Q: The target is a cyclic nucleotide-binding domain-containing protein from Pseudomonadota: MTRLIINSFIYSAALLMIPLEKIIVLNKVPLFAMLKTEDLHMISTIATEEAYEGGHVLFYEGDIGDKLFIIVSGAVTILKNKDGVEVPLITLKENEILGELALFDAETRTATARCTGPCTFLVIERNDIEQLAHEYPAIAFGFIKALMSRMRGMINNKK

The starting minibinder is: PGPAEIERLRRLLLPALAILLARYRRYLEAQEDEDPGDPESMRRWDQAADDLEPALNDVEVKMGNYFNAL

Predicted structure:
């Protein structure tokens, strides 16, 4: 009883980032590098925090993508199914994002995402970011620029 | 810059974004299918990267022009 109650209380309190803490995390993310603090504050109002233990699957290949994840701490391995076997493609780390393509075209996830150890995230739902980007086009602009920065990184790492 | 110039810049930017996203999708597919034991798969991935880079450069310029006009 005591451990269960304490764990529930600590878990709840530990997951409640204040708005300033969310803005600090968002400011470190390249996706948002072009955004003003006012825009980051707006994003912080729609971001929720989630925490998972190692081995947790955020989403499976083929799922409908409706969420963007920002890694606050920990690492996430991206896996693809090849002939019934999950094959690791890349590991994403703190301040990196995953699931961003689903925000633009509502297609299914192209890979499985699994926490390699304990992870914490800021999570933004597609509908919330679409509404915000409609009212504040600079947010959509920031997403595009950050995605382009990721694309350049992928090309450069391949060489 | 007036409303007509902003609209002209948008009309240049949106098709470039569509091309970029399509080429990015093809890049991801080629990366997923890469197989060091299959030289053709490696060539397809190389070609997808080569195709993606000019689309990135094009969007960077057009988006910069559009943003600066706002």
């Amino acid at each position: 009883m005591t451990r269960l109650i304490i764990n529930s209380f600590i878990y709840s309190a530990a997951l409640l980032m204040i708005p300033l803490e969310k803005i600090i995390v968002l400011n470190k993310v390249p996706l948002f590098a072009m955004l003003k603090t006012e825009d980051l504050h707006m994003i912080s109002t729609i971001a929720t925090e989630e925490a998972y233990e190692g081995g947790h699957v955020l989403f499976y290949e083929g799922d409908i993508g409706d969420k963007l994840f920002i890694i606050v701490s920990g690492a996430v391995t991206i896996l693809k199914n090849k002939d019934g076997v999950e094959v690791p493609l890349i590991t994403l780390k703190e301040n990196e994002i995953l699931g961003e393509l689903a925000l633009f075209d509502a297609e299914t996830r192209t890979a499985t995402a699994r926490c390699t150890g304990p992870c914490t995230f800021l999570v933004i739902e597609r509908n919330d970011i679409e509404q915000l980007a409609h009212e504040y086009p600079a947010i959509a602009f920031g997403f595009i620029k950050a995605l382009m920065s990721r694309m350049r990184g992928m090309i450069n790492n391949k060489k | 810059p007036g409303p007509a110039e902003i609209e002209r810049l948008r009309r240049l930017l949106l098709p470039a974004l569509a091309i970029l996203l399509a080429r990015y999708r093809r890049y991801l597919e080629a990366q997923e299918d890469e197989d060091p034991g299959d030289p053709e798969s490696m060539r397809r991935w190389d070609q997808a990267a080569d195709d993606l880079e000019p689309a990135l450069n094009d969007v960077e310029v057009k988006m910069g022009n559009y943003f600066n006009a706002l």

A: All structures and effects described here are model-based predictions, untested by experiment.

Q: Does the binder change Glu60→Asp make binding tighter or looser?

A: Neither; predicted affinity is about the same, so the start remains the baseline. The shorter acid keeps both the packing against target Met148 and the salt bridge to Arg152.

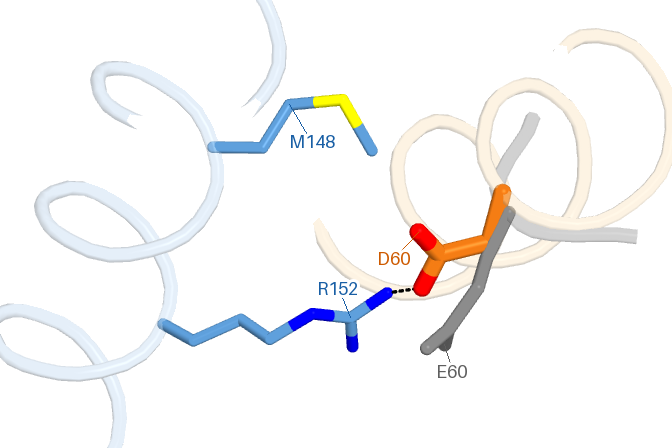
Glu60→Asp, with the old side chain gray, the new one orange, and target Met148 and Arg152 blue. Only one of the repeated predictions is pictured each time, with dashes for its possible hydrogen bonds; the text goes by what most predictions agree on, which may be fewer bonds.

Q: How do Leu20→Val, Leu56→Phe and Asn57→Glu affect the bound state?

A: It is predicted to be destabilised. Originally, both leucines contact target Met148 and Met151, while binder Asn57 hydrogen-bonds to target Arg152. The variant cannot be placed reliably, so its contacts offer no explanation.

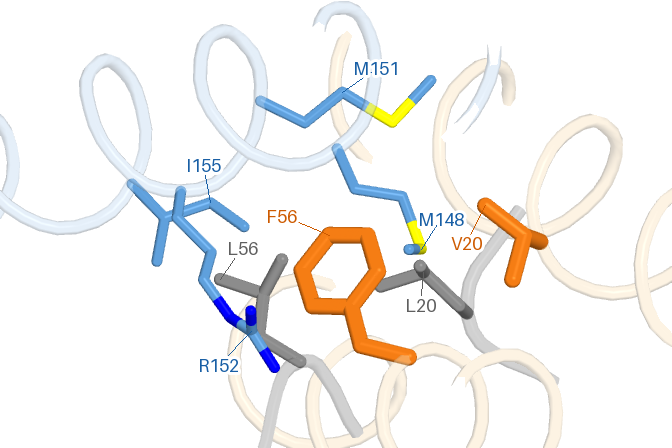
Leu56→Phe and Leu20→Val with target Met148, Met151, Arg152 and Ile155.

Q: Is Leu56→Ile with Phe67→Glu deleterious?

A: No, the pair is predicted to be advantageous and becomes the baseline. Ile56 keeps leucine's contacts with target Met148, Met151 and Arg152. Glu67 still lies against target Phe141 and adds a salt bridge to Lys145, while binder Tyr66 and Leu70 also reach that phenylalanine. The charge pairing may help, but neither change is tested alone.

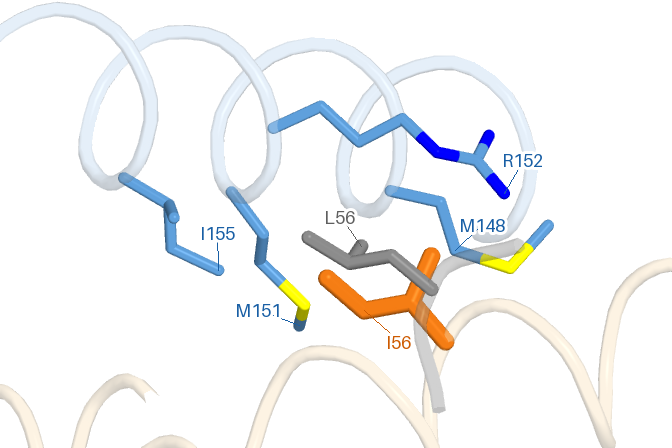
Leu56→Ile with target Met148, Met151, Arg152 and Ile155.

Q: Would Glu32→Met count as affinity-maturing?

A: Yes, computed affinity improves, and the change is kept. Glutamate forms a salt bridge with target Lys80 and touches Leu89. Methionine gives up the bridge but packs against both, plus target Thr110 and Ala111, suggesting that a flexible nonpolar chain fills this patch better.

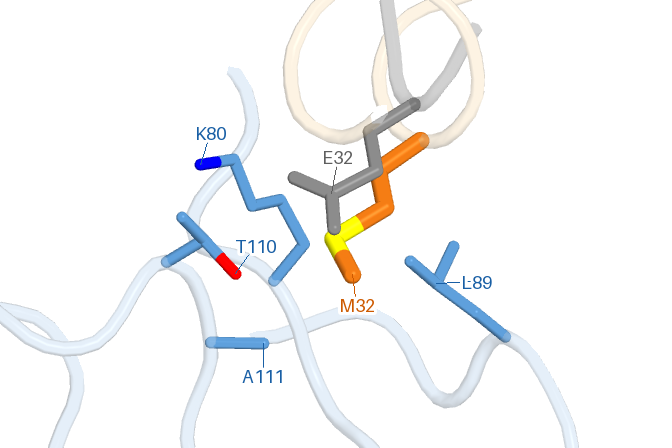
Glu32→Met with target Lys80, Leu89, Thr110 and Ala111.

Q: Is binding tighter or looser with Tyr24→Phe and Tyr27→Asp?

A: Far looser, by prediction. Tyr24 hydrogen-bonds to target Glu100 amid Leu101, Leu147, Met151 and Met154; binder Tyr27 rests on that last methionine and bonds to its backbone. No dependable pose emerges, though losing both hydroxyls and placing a charge by a nonpolar surface are plausible costs.

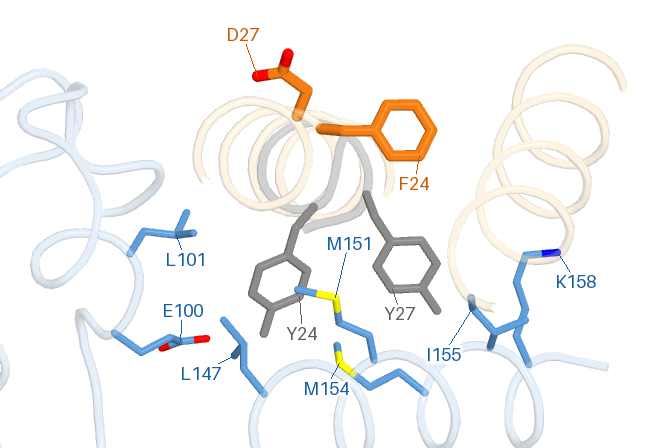
Tyr24→Phe and Tyr27→Asp, laid onto the earlier pose, with target Glu100, Leu101, Met151 and Met154.

Q: What do Arg25→Val, Ala49→Arg and Leu70→Phe do to the bound state?

A: They greatly destabilise the modelled complex. Arg25 contacts target Leu101, Glu107 and Thr110 and bonds to the Thr108 backbone, whereas valine only grazes Leu101. Binder Arg49 puts a positive charge beside target Lys158, where alanine simply packs. Binder position 70 keeps its contact. Lost loop contacts and repulsion could both contribute.

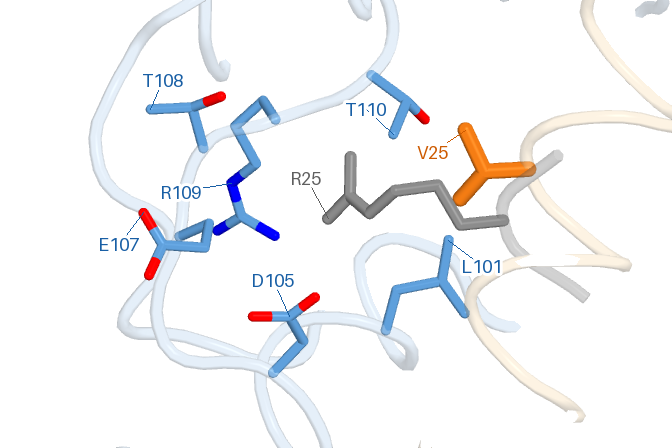
Arg25→Val with target Leu101, Glu107, Thr108 and Thr110.

Q: Does Glu34→Ala harm binding?

A: No, it is predicted to be roughly neutral, and the baseline stands. This binder loop glutamate only brushes target Lys82, and alanine makes no lasting contact, so little seems at stake.

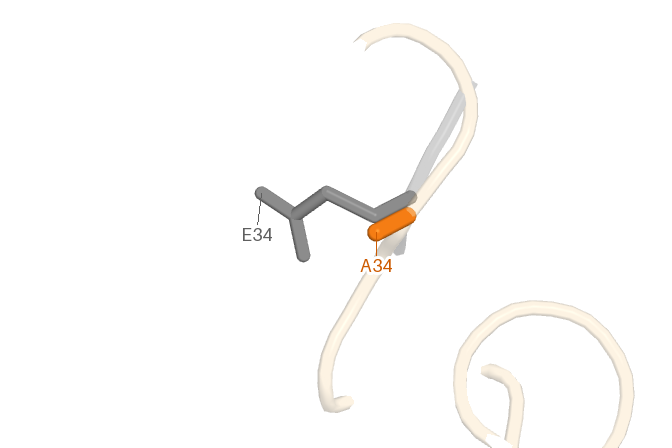
Glu34→Ala, with no target residue near enough to draw.

Q: Do Leu13→Phe, Glu29→Leu and Glu34→Ala together mature affinity?

A: Yes, predicted affinity rises, and all three enter the baseline. Phe13 reaches target Phe141, where leucine has no steady contact. Binder Leu29 settles against target Thr110, which glutamate hardly touches. Binder Tyr27 loses its hydrogen bond, but the added packing probably outweighs that. Since Ala34 alone is neutral, one or both of the others likely supply the gain.

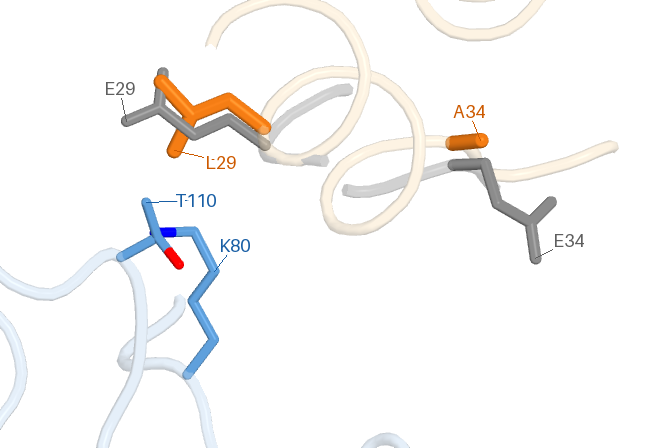
Glu29→Leu and Glu34→Ala with target Lys80 and Thr110.

Q: Do Leu28→Met and Gln31→Glu tighten or loosen binding?

A: Neither; expected affinity roughly matches the baseline, which stays. Either side chain at position 28 meets target Leu101, and either at 31 only skims target Met154.

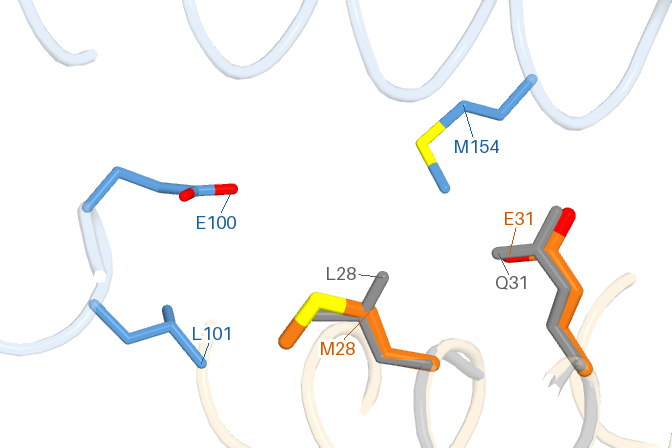
Leu28→Met and Gln31→Glu with target Glu100, Leu101 and Met154.

Q: How does the bound state respond to Leu20→Lys and Arg25→Gln?

A: It is strongly destabilised in the prediction, with no trustworthy pose. Lysine would bring a charge to leucine's nonpolar site against target Met148 and Met151, and glutamine may not reproduce arginine's hydrogen bonds to target Thr108.

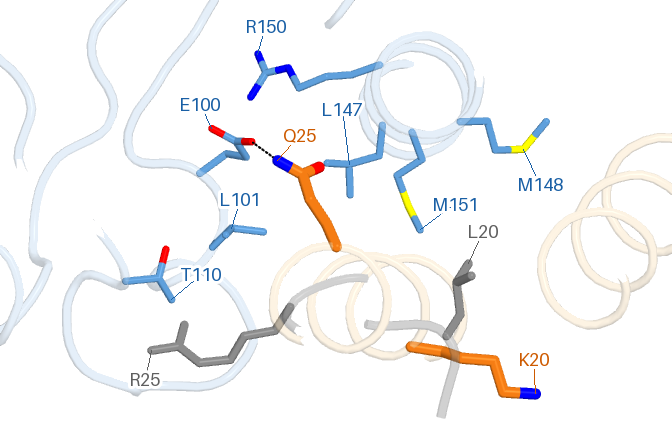
Arg25→Gln and Leu20→Lys with target Leu101, Thr110, Met148 and Met151.

Q: Is a step combining Phe13→Leu, Tyr27→Pro and Leu28→Val deleterious?

A: Yes, severely so in the model. All three positions keep their partners, and Leu13 adds target Pro137 and Ile144, but binder Met32 loses target Lys80, Lys82 and Ala111. Proline may distort the first helix and shift its seating, though this step does not isolate it.

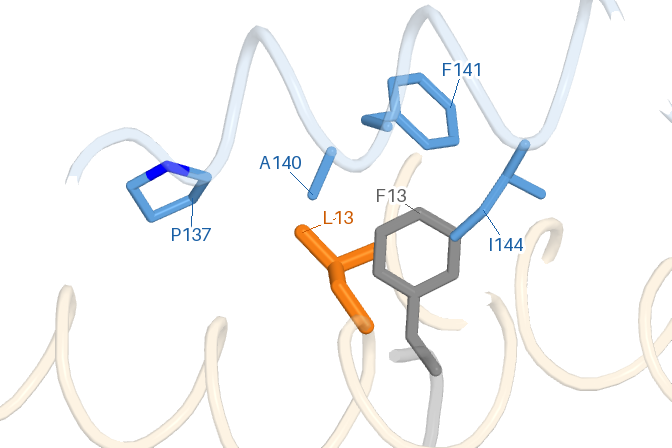
Phe13→Leu, with the old binder laid onto the new pose, beside target Pro137, Phe141 and Ile144.

Q: Would Phe13→Asp, Leu52→Met and Glu60→His mature affinity?

A: No, they sharply erode predicted affinity. In the baseline, these positions respectively touch target Phe141, pack against Met151 and Ile155, and pair with Arg152. The variant's placement is uncertain, but removing an aromatic contact and a salt-bridging acid may be costly.

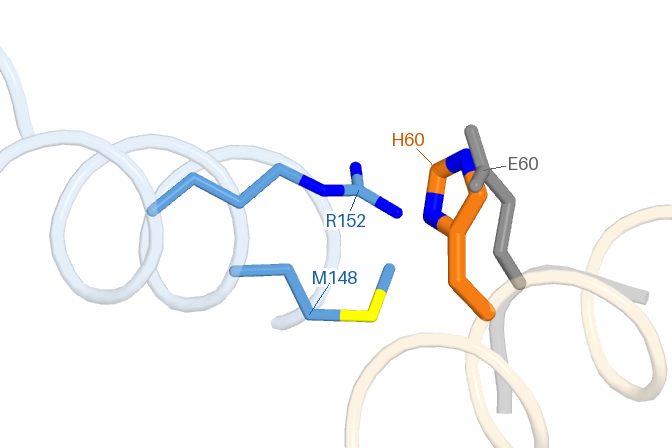
Glu60→His, laid onto the earlier pose, with target Met148 and Arg152.

Q: Is the variant with Arg25→Gln and Leu29→His tighter or looser?

A: Much looser, as modelled. Both old side chains contact target Thr110, and neither replacement holds any steady contact. Binder Met32 also loses target Thr110 and Ala111, and binder Tyr24 its bond to target Glu100, suggesting that these neighbouring interactions support one another.

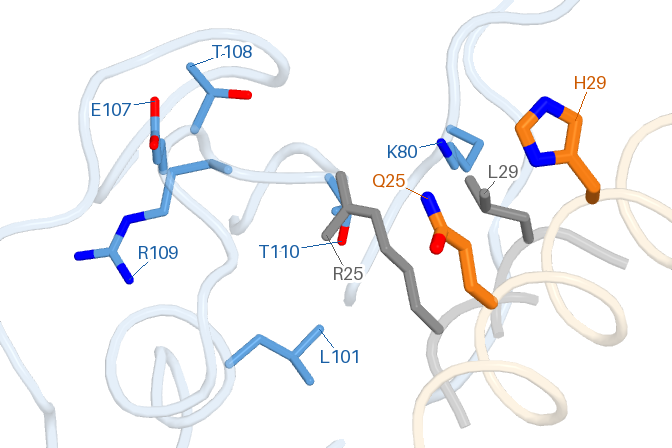
Arg25→Gln and Leu29→His with target Leu101, Glu107, Thr108 and Thr110.

Q: How would you characterise the impact of Leu20→Phe, Gln31→Ala and Glu67→Phe?

A: The computed bound state is greatly destabilised. Phe20 trades target Met151 for Leu147, binder Ala31 drops a marginal contact, and binder Phe67 forfeits the salt bridge to target Lys145. A poorly fitting ring and the lost charge pair are both possible causes.

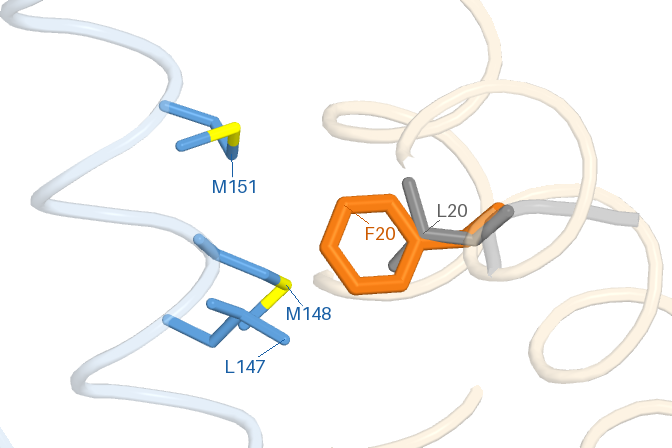
Leu20→Phe with target Leu147, Met148 and Met151.

Q: Are Phe13→Met, Leu20→Phe and Trp45→Asp deleterious?

A: Yes, predicted binding weakens. Met13 scarcely reaches target Phe141, and binder Phe20 again leaves target Met151. Binder Asp45 replaces tryptophan's packing against target Lys158 with a salt bridge, which does not rescue the combination.

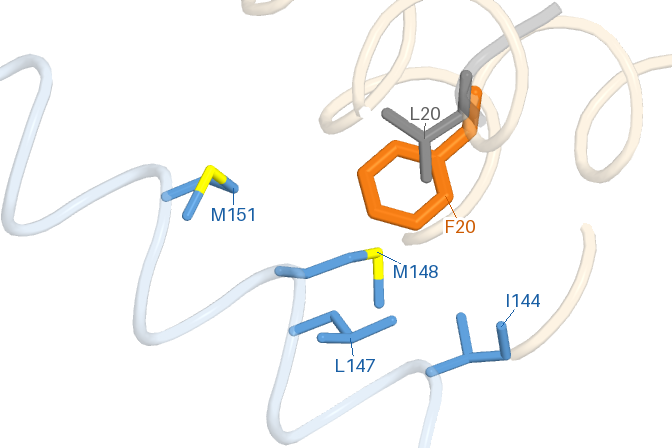
Leu20→Phe with target Ile144, Leu147, Met148 and Met151.

Q: Is Leu29→Tyr an affinity-maturing change?

A: No, it erodes computed affinity. Both side chains rest against target Thr110, so the contacts do not explain the difference.

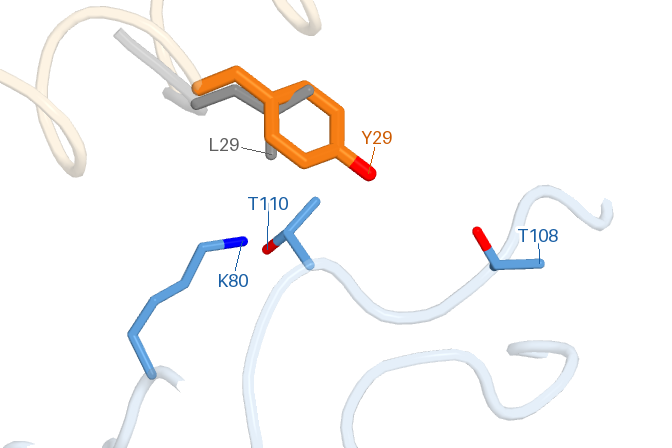
Leu29→Tyr with target Lys80, Thr108 and Thr110.

Q: Which design ranks highest overall?

A: The one carrying Leu13→Phe, Glu29→Leu, Glu32→Met, Glu34→Ala, Leu56→Ile and Phe67→Glu. It ranks far above the start, with a confidently predicted interface: PGPAEIERLRRLFLPALAILLARYRRYLLAQMDADPGDPESMRRWDQAADDLEPAINDVEVKMGNYENAL

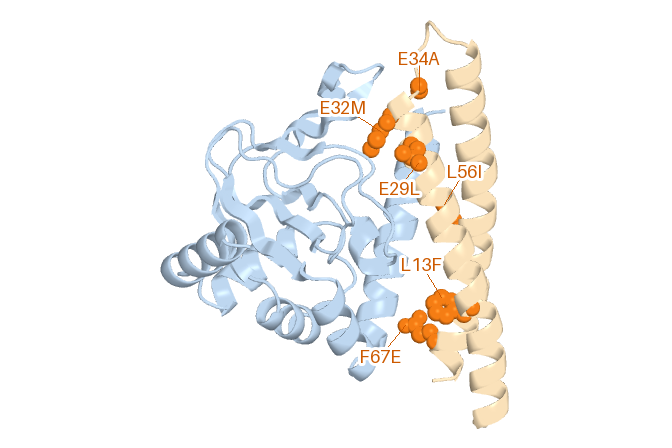
The final complex, with the target pale blue, the binder pale orange, and side chains differing from the start as orange spheres.

Q: What does this target want from a binder?

A: The predictions favor two helices with a nonpolar centre: binder Leu20, Leu52 and Ile56 against the target's Met148, Met151 and Ile155 surface. Around it, they favor binder Phe13 on target Phe141, and binder Leu29 and Met32 by target Thr110, with Met32 the one gain shown in isolation.

The preferred polar contacts join binder Tyr24 to target Glu100, binder Arg25 to target Thr108, and acids at binder positions 60 and 67 to target Arg152 and Lys145. Binder positions 28, 31 and 34 tolerate some variation.

The predictions disfavor tyrosine at binder position 29. Less certainly, because the evidence comes from combined changes, they argue against replacing Leu20 or the Tyr24 and Tyr27 pair, shortening Arg25, putting proline within the first helix, or setting a positive charge beside target Lys158.